A proline surrounded by hydrophobic side chains is the most distinctive residue of this site on the phage gp6-like head-tail connector protein from Sphingobium. The binder is a 66-residue minibinder with two helices. All structures and outcomes here come from computation, and none has been tested by experiment.

Target sequence: MLFTLTPTAMPDGYGDALLSLDAAKLHLRVDDAEEDDLIEVLRDAALQLVEKFCSVRLGPVEGIVATFPAFGRGMNLGVGPVPTVTVTAVSYIGSDGEPVDLPAGSWRLSVDGALVPAPGTSWPTGGPVTVTFEAGYAADACPRPLIAAAKLALGHLYAMRDVAMEGEASGGMPAAFGLLCSGYRMPVL

Starting binder: SKKLKKKRKKAFKALGKMFNKAYKNVLKNSSPEEAMKQIKFLKEFMQISFDILEDVFEKLEELEKQ

Predicted complex (target, then binder):
């Protein structure tokens, strides 16, 4: 049941592909480059807020590794909505202490996103088990409401550097953010 | 930097005020049953928001050194 997910580091260009610096600046109504570094930091933070709140990756991420002490009936990867999760490798340490790679086609994802044996097969005996997978919406497939939620978060983070706007608009932001993310959140266990 | 530490203090205070206002709006405009659901949402969102804001200021300190 335990697994380790790679820390939420963004690949190079990830944030810009989801919400470009220019699109972020347009949303903020900023037209010069004086604050570009700040806005990039806040844009990435806004995307991460959506990702953490929804328990998904907004863009494609490869090479994510989950490690389990042994095979379970269904191993929950806990990331990304089905079917945006693709398992690329499963390996385990056999009884002789040697690593064994499962053949392609030995596994499937259940409707809940759990890793299960392919029909008509069973897991081998052994462990630890290492699962390598990809997750996140495909390029250009991120749902528009989630990008809108990121823009809302960006506007809020940006406004906090300027206290003049903090009180009145802020009170509604959490509800609007929640509505935009509605239906895209993975269940929390 | 002393400037950035002051901005950090102000930003965390502003975020706290936003959530206090959001809690007040829920209590004013919602039935008790609906309010409980929304308060659970706000608590989760608040925790993530404070964690993200901390990460933002760590990154801004890195940029200041460059």
């Amino acid at each position: 049941m335990l697994f380790t997910l790679t820390p939420t580091a963004m690949p190079d260009g990830y944030g810009d592909a989801l919400l470009s610096l220019d699109a972020a600046k347009l949303h903020l109504r900023v037209d010069d480059a004086e604050e570009d570094d700040l806005i990039e930091v806040l844009r990435d933070a806004a995307l991460q807020l959506v990702e953490k709140f929804c328990s998904v990756r907004l863009g494609p991420v490869e090479g994510i590794v989950a490690t389990f002490p042994a095979f379970g009936r269904g191993m929950n990867l806990g990331v990304g909505p089905v079917p945006t999760v693709t398992v690329t490798a499963v390996s385990y340490i056999g009884s002789d202490g040697e690593p064994v790679d499962l053949p392609a086609g030995s596994w499937r994802l259940s409707v809940d996103g759990a890793l299960v044996p392919a029909p008509g097969t069973s897991w081998p005996t052994g462990g630890p088990v290492t699962v390598t997978f990809e997750a996140g919406y495909a390029a250009d497939a991120c749902p528009r409401p989630l990008i809108a939620a990121a823009k809302l978060a960006l506007g809020h983070l940006y406004a906090m550097r300027d206290v003049a706007m903090e009180g009145e608009a802020s009170g509604g932001m959490p509800a609007a953010f929640g509505l935009l993310c509605s239906g895209y959140r993975m269940p929390v266990l | 930097s002393k400037k950035l530490k002051k901005k950090r203090k102000k930003a965390f205070k502003a975020l706290g005020k936003m959530f206090n206002k959001a809690y007040k709006n829920v209590l004013k405009n919602s039935s008790p049953e609906e309010a409980m659901k929304q308060i659970k949402f706000l608590k989760e969102f608040m925790q993530i928001s404070f964690d993200i804001l901390e990460d933002v200021f760590e990154k801004l300190e890195e940029l200041e050194k460059q």

The proline is the target's P174, which forms a nonpolar patch with M173, F177, L49 and F53, with K52 and R185 at its margins. The binder's second helix lies across this patch and continues toward the target's L42, V41 and L38. Its first helix meets the target's H156, M160 and the loop around E166. Every change is made in the binder, starting from the running best.

## Trial 1: I48V/L63M

With I48V/L63M, both in the second helix, computed binding is essentially unchanged. The binder's I48 rests against the target's L49, K52 and F53, and valine, one carbon shorter, loses F53. Methionine at 63 keeps the contact with the target's D37 and adds V41. Both changes may be harmless, or a loss and a gain may cancel. Neither is kept.

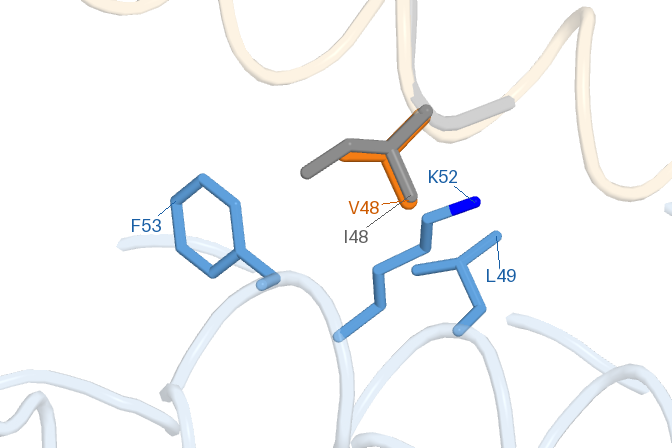
I48V beside the target's L49, K52 and F53, with the old side chain gray, the new one orange and target residues blue. In every panel, a dashed line is a polar contact in that particular model; the text goes by what most predictions agree on, which may be fewer bonds.

## Trial 2: I48S

I48S ranks lower. Serine retains only the target's K52, letting go of L49 and F53. The binder's D51 gains a salt bridge to K52, but this apparently cannot make up for leaving hydrophobic surface uncovered.

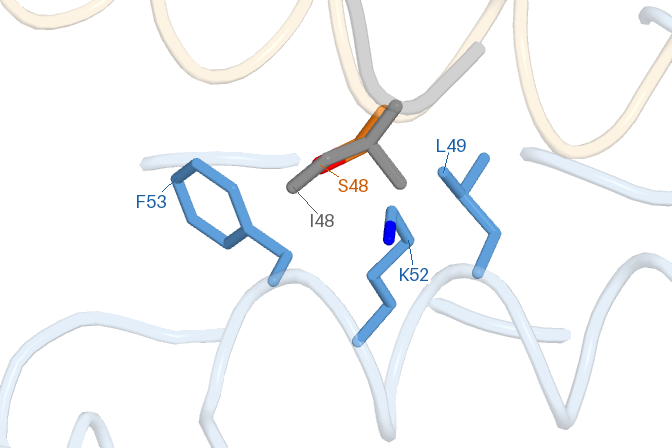
I48S with the target's L49, K52 and F53.

## Trial 3: I48W

For I48W, predicted affinity is far lower. The variant cannot be placed reliably on the target, so there are no new contacts to read. The bulky indole is probably too large for the space isoleucine fills beside the target's L49, K52 and F53.

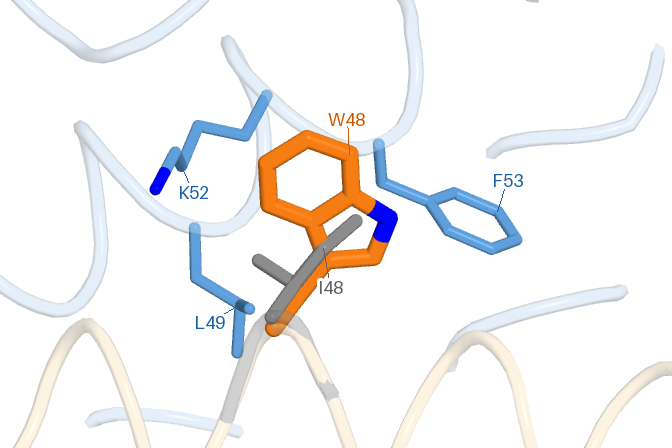
I48W near the target's L49, K52 and F53.

## Trial 4: F41L/I48T

F41L/I48T is predicted to be harmful. In the second helix, the binder's F41 lies against the target's F53, P174 and G178, whereas leucine only grazes F53 and R185. Threonine at 48 holds the target's L49 and K52 but loses F53, and brings a hydroxyl into nonpolar surroundings. Either change could be responsible.

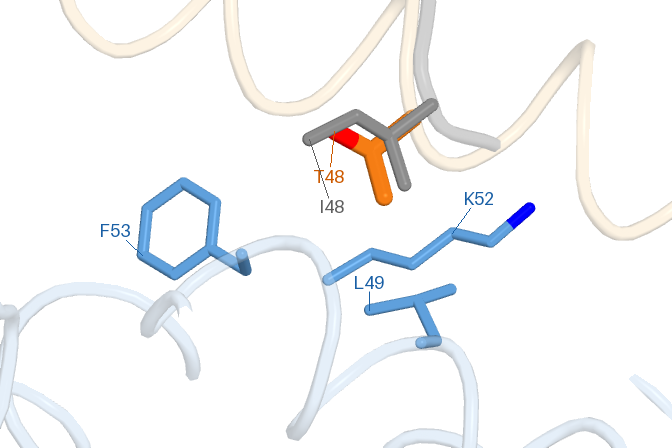
I48T with the target's L49, K52 and F53.

## Trial 5: S49A

Computed binding goes up with S49A, which becomes the running best. Serine and alanine at this second-helix position both just brush the target's L49, so the contacts do not explain the gain. Alanine favors helices and needs no hydrogen-bond partner, either of which might help.

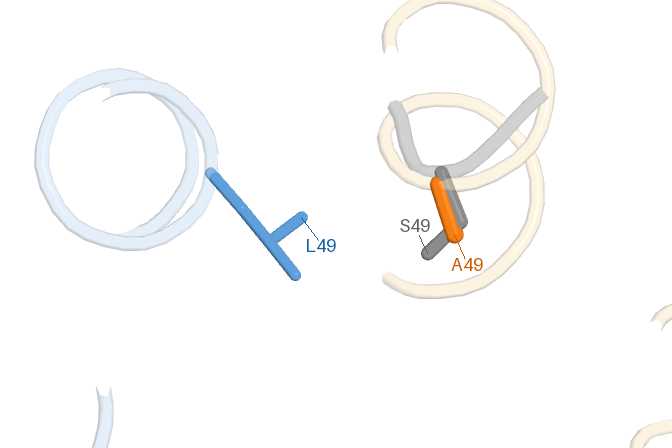
S49A beside the target's L49.

## Trial 6: F45V/A49L

F45V/A49L ranks far lower and has no dependable bound arrangement. In the running best, the binder's F45 sits among the target's L49, F53, M173, P174 and F177. Valine could leave a hollow there, while leucine, one helical turn along, could crowd the space where alanine fits. This trial cannot separate the two effects.

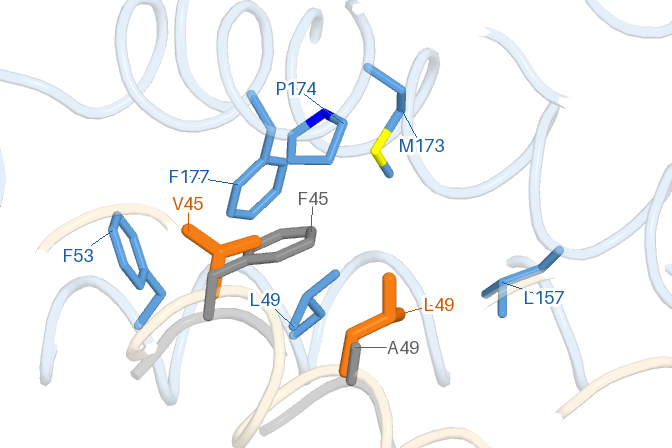
F45V/A49L among the target's L49, F53, L157, M173, P174 and F177.

## Trial 7: F41D

With F41D, predicted affinity is higher, and the change is carried forward. The ring's contacts with the target's F53, P174 and G178 give way to a salt bridge with R185, which the binder's E44 also engages. At this edge of the hydrophobic patch, complementing a positive charge seems to be worth more than aromatic packing.

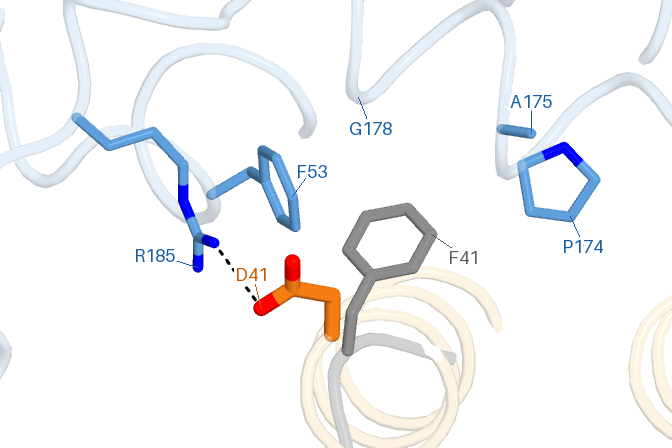
F41D with the target's F53, P174, G178 and R185.

## Trial 8: I48Q

Computed binding goes down sharply with I48Q. Like serine, glutamine keeps only the target's K52 and loses L49 and F53. It has ample length, so the likely problem is a polar amide where the target offers a surface suited to compact, branched hydrocarbon.

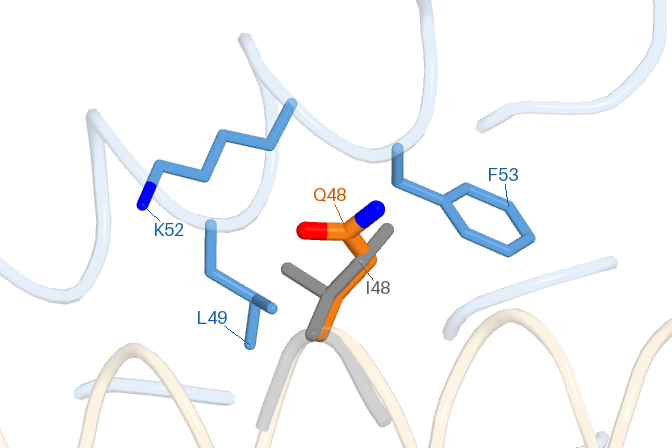
I48Q beside the target's L49, K52 and F53.

## Trial 9: M46S

M46S ranks lower. Methionine, in the second helix, makes only glancing contact with the target's P174, and serine makes no lasting contact with the target, although the binder's F19 now settles against P174. So small a loss hardly explains the result; methionine may also support the binder's own fold.

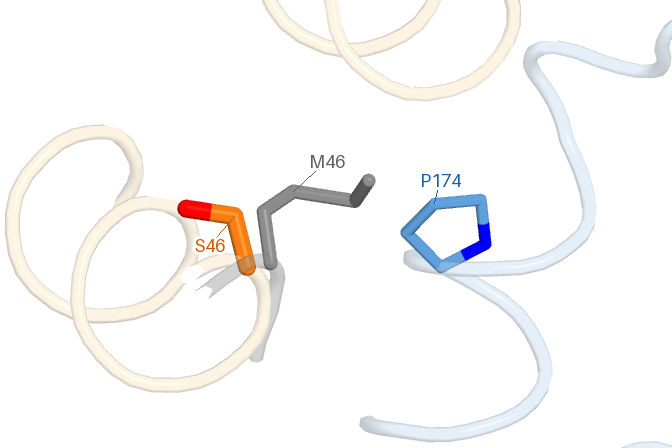
M46S near the target's P174.

## Trial 10: A14Y/F57Y

A14Y/F57Y is predicted to be helpful, and both changes enter the running best. In the first helix, A14 only skims the target's M160 and M165. Tyrosine there hydrogen-bonds to H156 and lies against M160, E166 and A169, a plausible fit for a ring with a polar tip.

In the second helix, F57 has no consistent target contact, while Y57 lightly touches the target's R161. The binder's K7 also comes close to R161, despite their like charges. Y14 makes the more visible addition, but the gain can only be assigned to the pair.

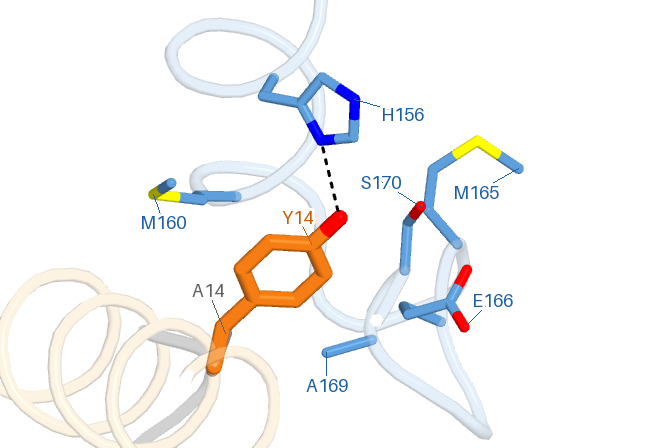
A14Y with the target's H156, M160, M165, E166 and A169.

## Trial 11: K7R

K7R ranks about level and is not adopted. Lysine, early in the first helix, lies against the target's R161 with their positive charges close together. Arginine only grazes R161 and V163. Reduced repulsion may offset reduced packing, or this position may simply matter little.

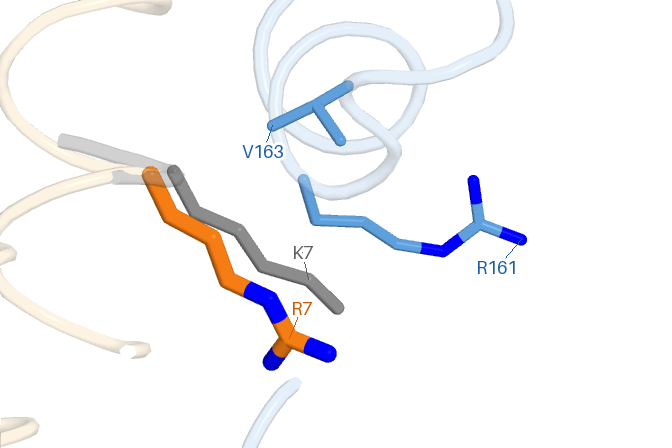
K7R beside the target's R161 and V163.

## Trial 12: K10Y/F45N

Predicted affinity is much lower for K10Y/F45N, and how the variant would sit on the target is uncertain. The binder's K10, in the first helix, had rested on the target's V163, and F45 had filled the hydrophobic patch. A small polar asparagine seems poorly suited to that patch, although tyrosine may share the blame.

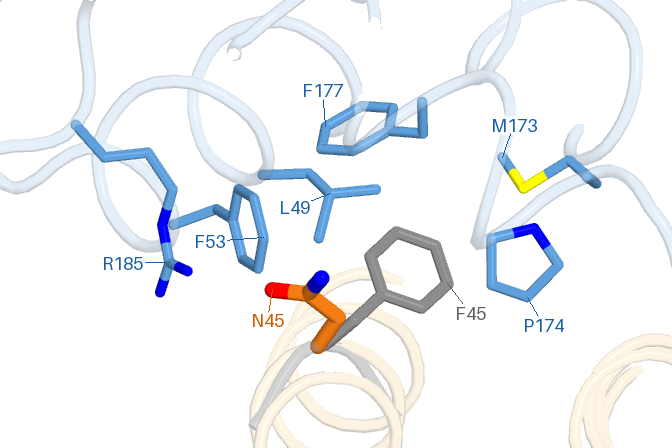
F45N, laid onto the earlier design's pose, with the target's L49, F53, M173, P174 and F177.

## Trial 13: M18Q/D41E

M18Q/D41E is predicted to be very harmful. In the first helix, M18 contacts the target's H156, M173 and P174. Glutamine leaves these for A169 and a hydrogen bond to the backbone of G171, a residue that the binder's K21 now also meets. The binder's K7, K10 and L15 lose their packing against the target's R161, V163 and M160, respectively.

Glutamate at 41 preserves the salt bridge to the target's R185 and adds contact with F53. The losses thus point toward M18Q and a shifted first helix, though neither change is tested alone.

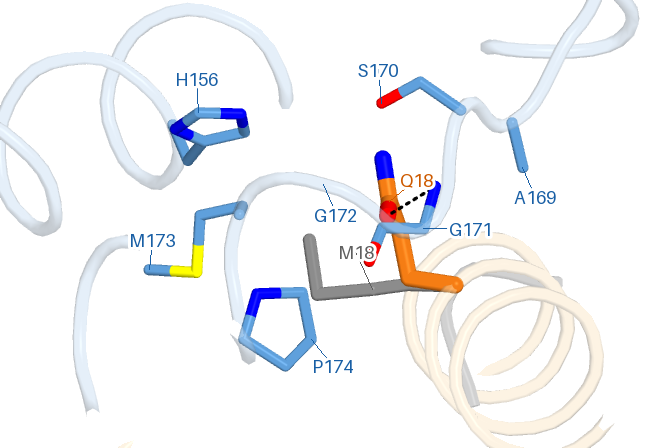
M18Q with the target's H156, A169, G171, M173 and P174.

## Trial 14: Y57T

Computed binding goes down with Y57T. Threonine loses tyrosine's light touch on the target's R161, and the binder's K7 also parts from R161. A large ring may help organize this corner, or threonine may suit the helix less well. This does not establish whether tyrosine outperforms the original phenylalanine.

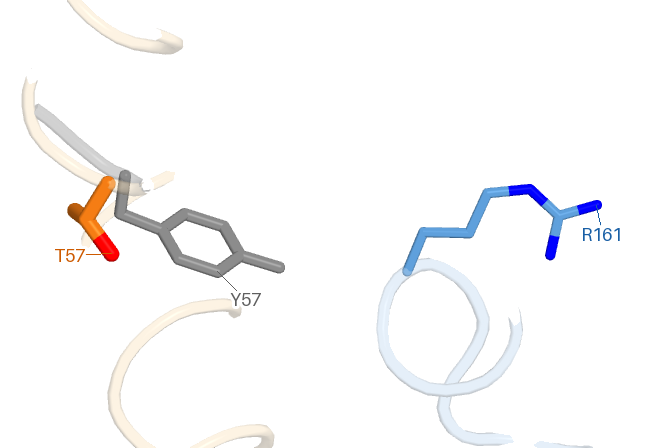
Y57T near the target's R161.

## Trial 15: L53F

For L53F, predicted affinity is lower. Leucine, in the second helix, contacts the target's M160, and phenylalanine adds L157. Elsewhere, however, the binder's A11 loses the target's M160, M18 loses H156 and L60 loses V41. The larger ring appears to prop the surfaces apart, costing more than it gains locally.

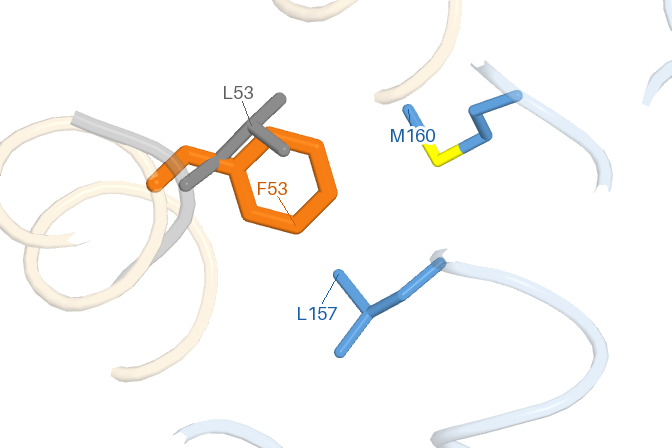
L53F with the target's L157 and M160.

## Trial 16: I52Y

I52Y ranks far lower, and no trustworthy complex emerges. The binder's I52, in the second helix, nestles among the target's A45, Q48, L49 and K52. That shallow helical surface probably cannot accommodate a long, rigid ring with a polar end.

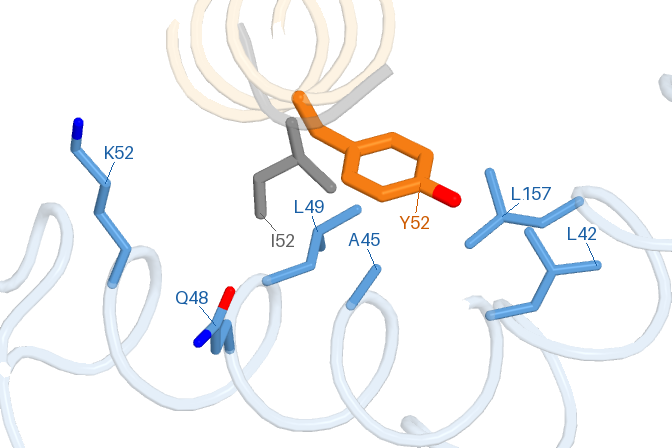
I52Y among the target's A45, Q48, L49 and K52.

## Trial 17: F45V

With F45V alone, computed binding goes down steeply. Valine still reaches the target's F53 and F177 but loses L49, M173 and P174. The binder's F19 picks up the target's P174 and E44 picks up F53, while K7 leaves R161. Hydrophobicity without enough volume appears insufficient here. This change could by itself account for trial 6, leaving the effect of A49L unknown.

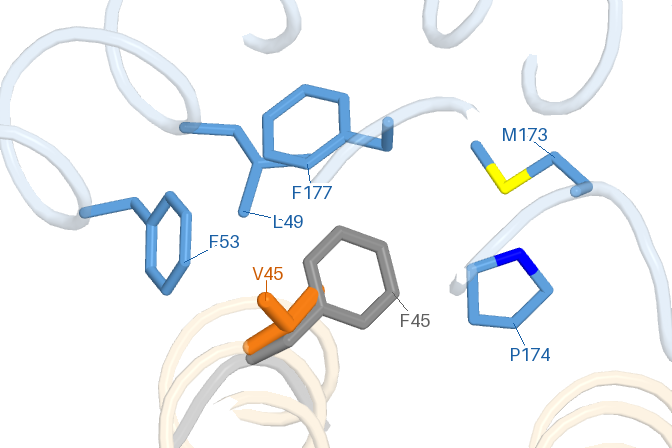
F45V with the target's L49, F53, M173, P174 and F177.

## Trial 18: A11M/I52R

A11M/I52R is predicted to be strongly harmful, with no convincing placement on the target. In the first helix, A11 sits against the target's M160, where methionine might crowd it. Arginine at 52 would replace snug hydrocarbon packing with a long, charged side chain near the target's K52. Either could disrupt the interface.

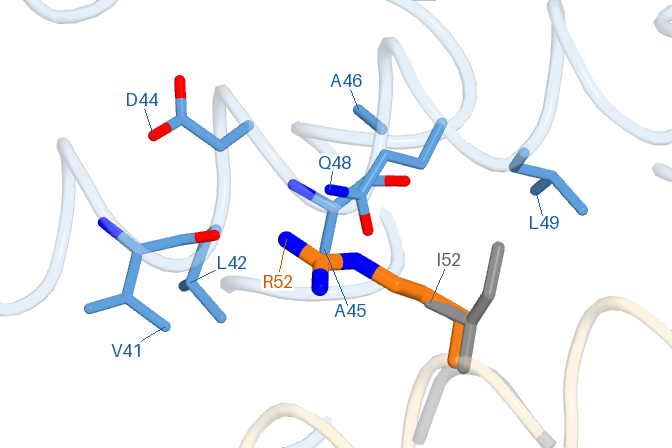
I52R, laid onto the earlier design's pose, with the target's A45, Q48 and L49.

## The resulting design

The overall best carries A14Y/F41D/S49A/F57Y. It ranks far higher than the starting binder, and its interface is predicted with confidence.

Final binder: SKKLKKKRKKAFKYLGKMFNKAYKNVLKNSSPEEAMKQIKDLKEFMQIAFDILEDVYEKLEELEKQ

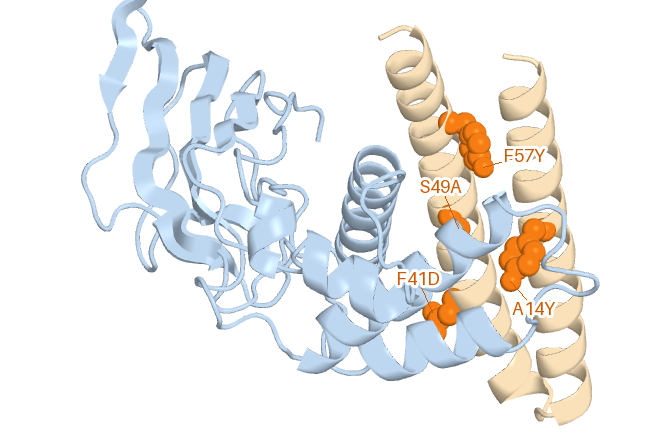
The whole final complex, with the target pale blue, the binder pale orange and the side chains that differ from the start as orange spheres.

## What this target wants

The predictions favor a closely fitted hydrophobic center. Binder position 45 needs a large nonpolar side chain, such as phenylalanine, to span the target's L49, F53, M173, P174 and F177. Isoleucine suits binder positions 48 and 52 along the target helix carrying L49 and K52, with valine possibly tolerated at 48. Leucine at 53 fits against the target's M160, and alanine is preferred to serine at 49. Methionine is worth keeping at 46 and, on less direct evidence, at 18.

Around the edges, the predictions favor polar partners. Aspartate at binder position 41 joins E44 in pairing with the target's R185. Tyrosines at 14 and 57 are favored as a pair, the former hydrogen-bonding to the target's H156 and the latter lying near R161.

The changes to avoid, by these predictions, are shrinking the binder's F45, putting polar side chains at 48, trading the ring at 57 for threonine, and forcing aromatic rings into 48, 52 or 53. A new contact is worth little if it comes at the expense of the surrounding fit.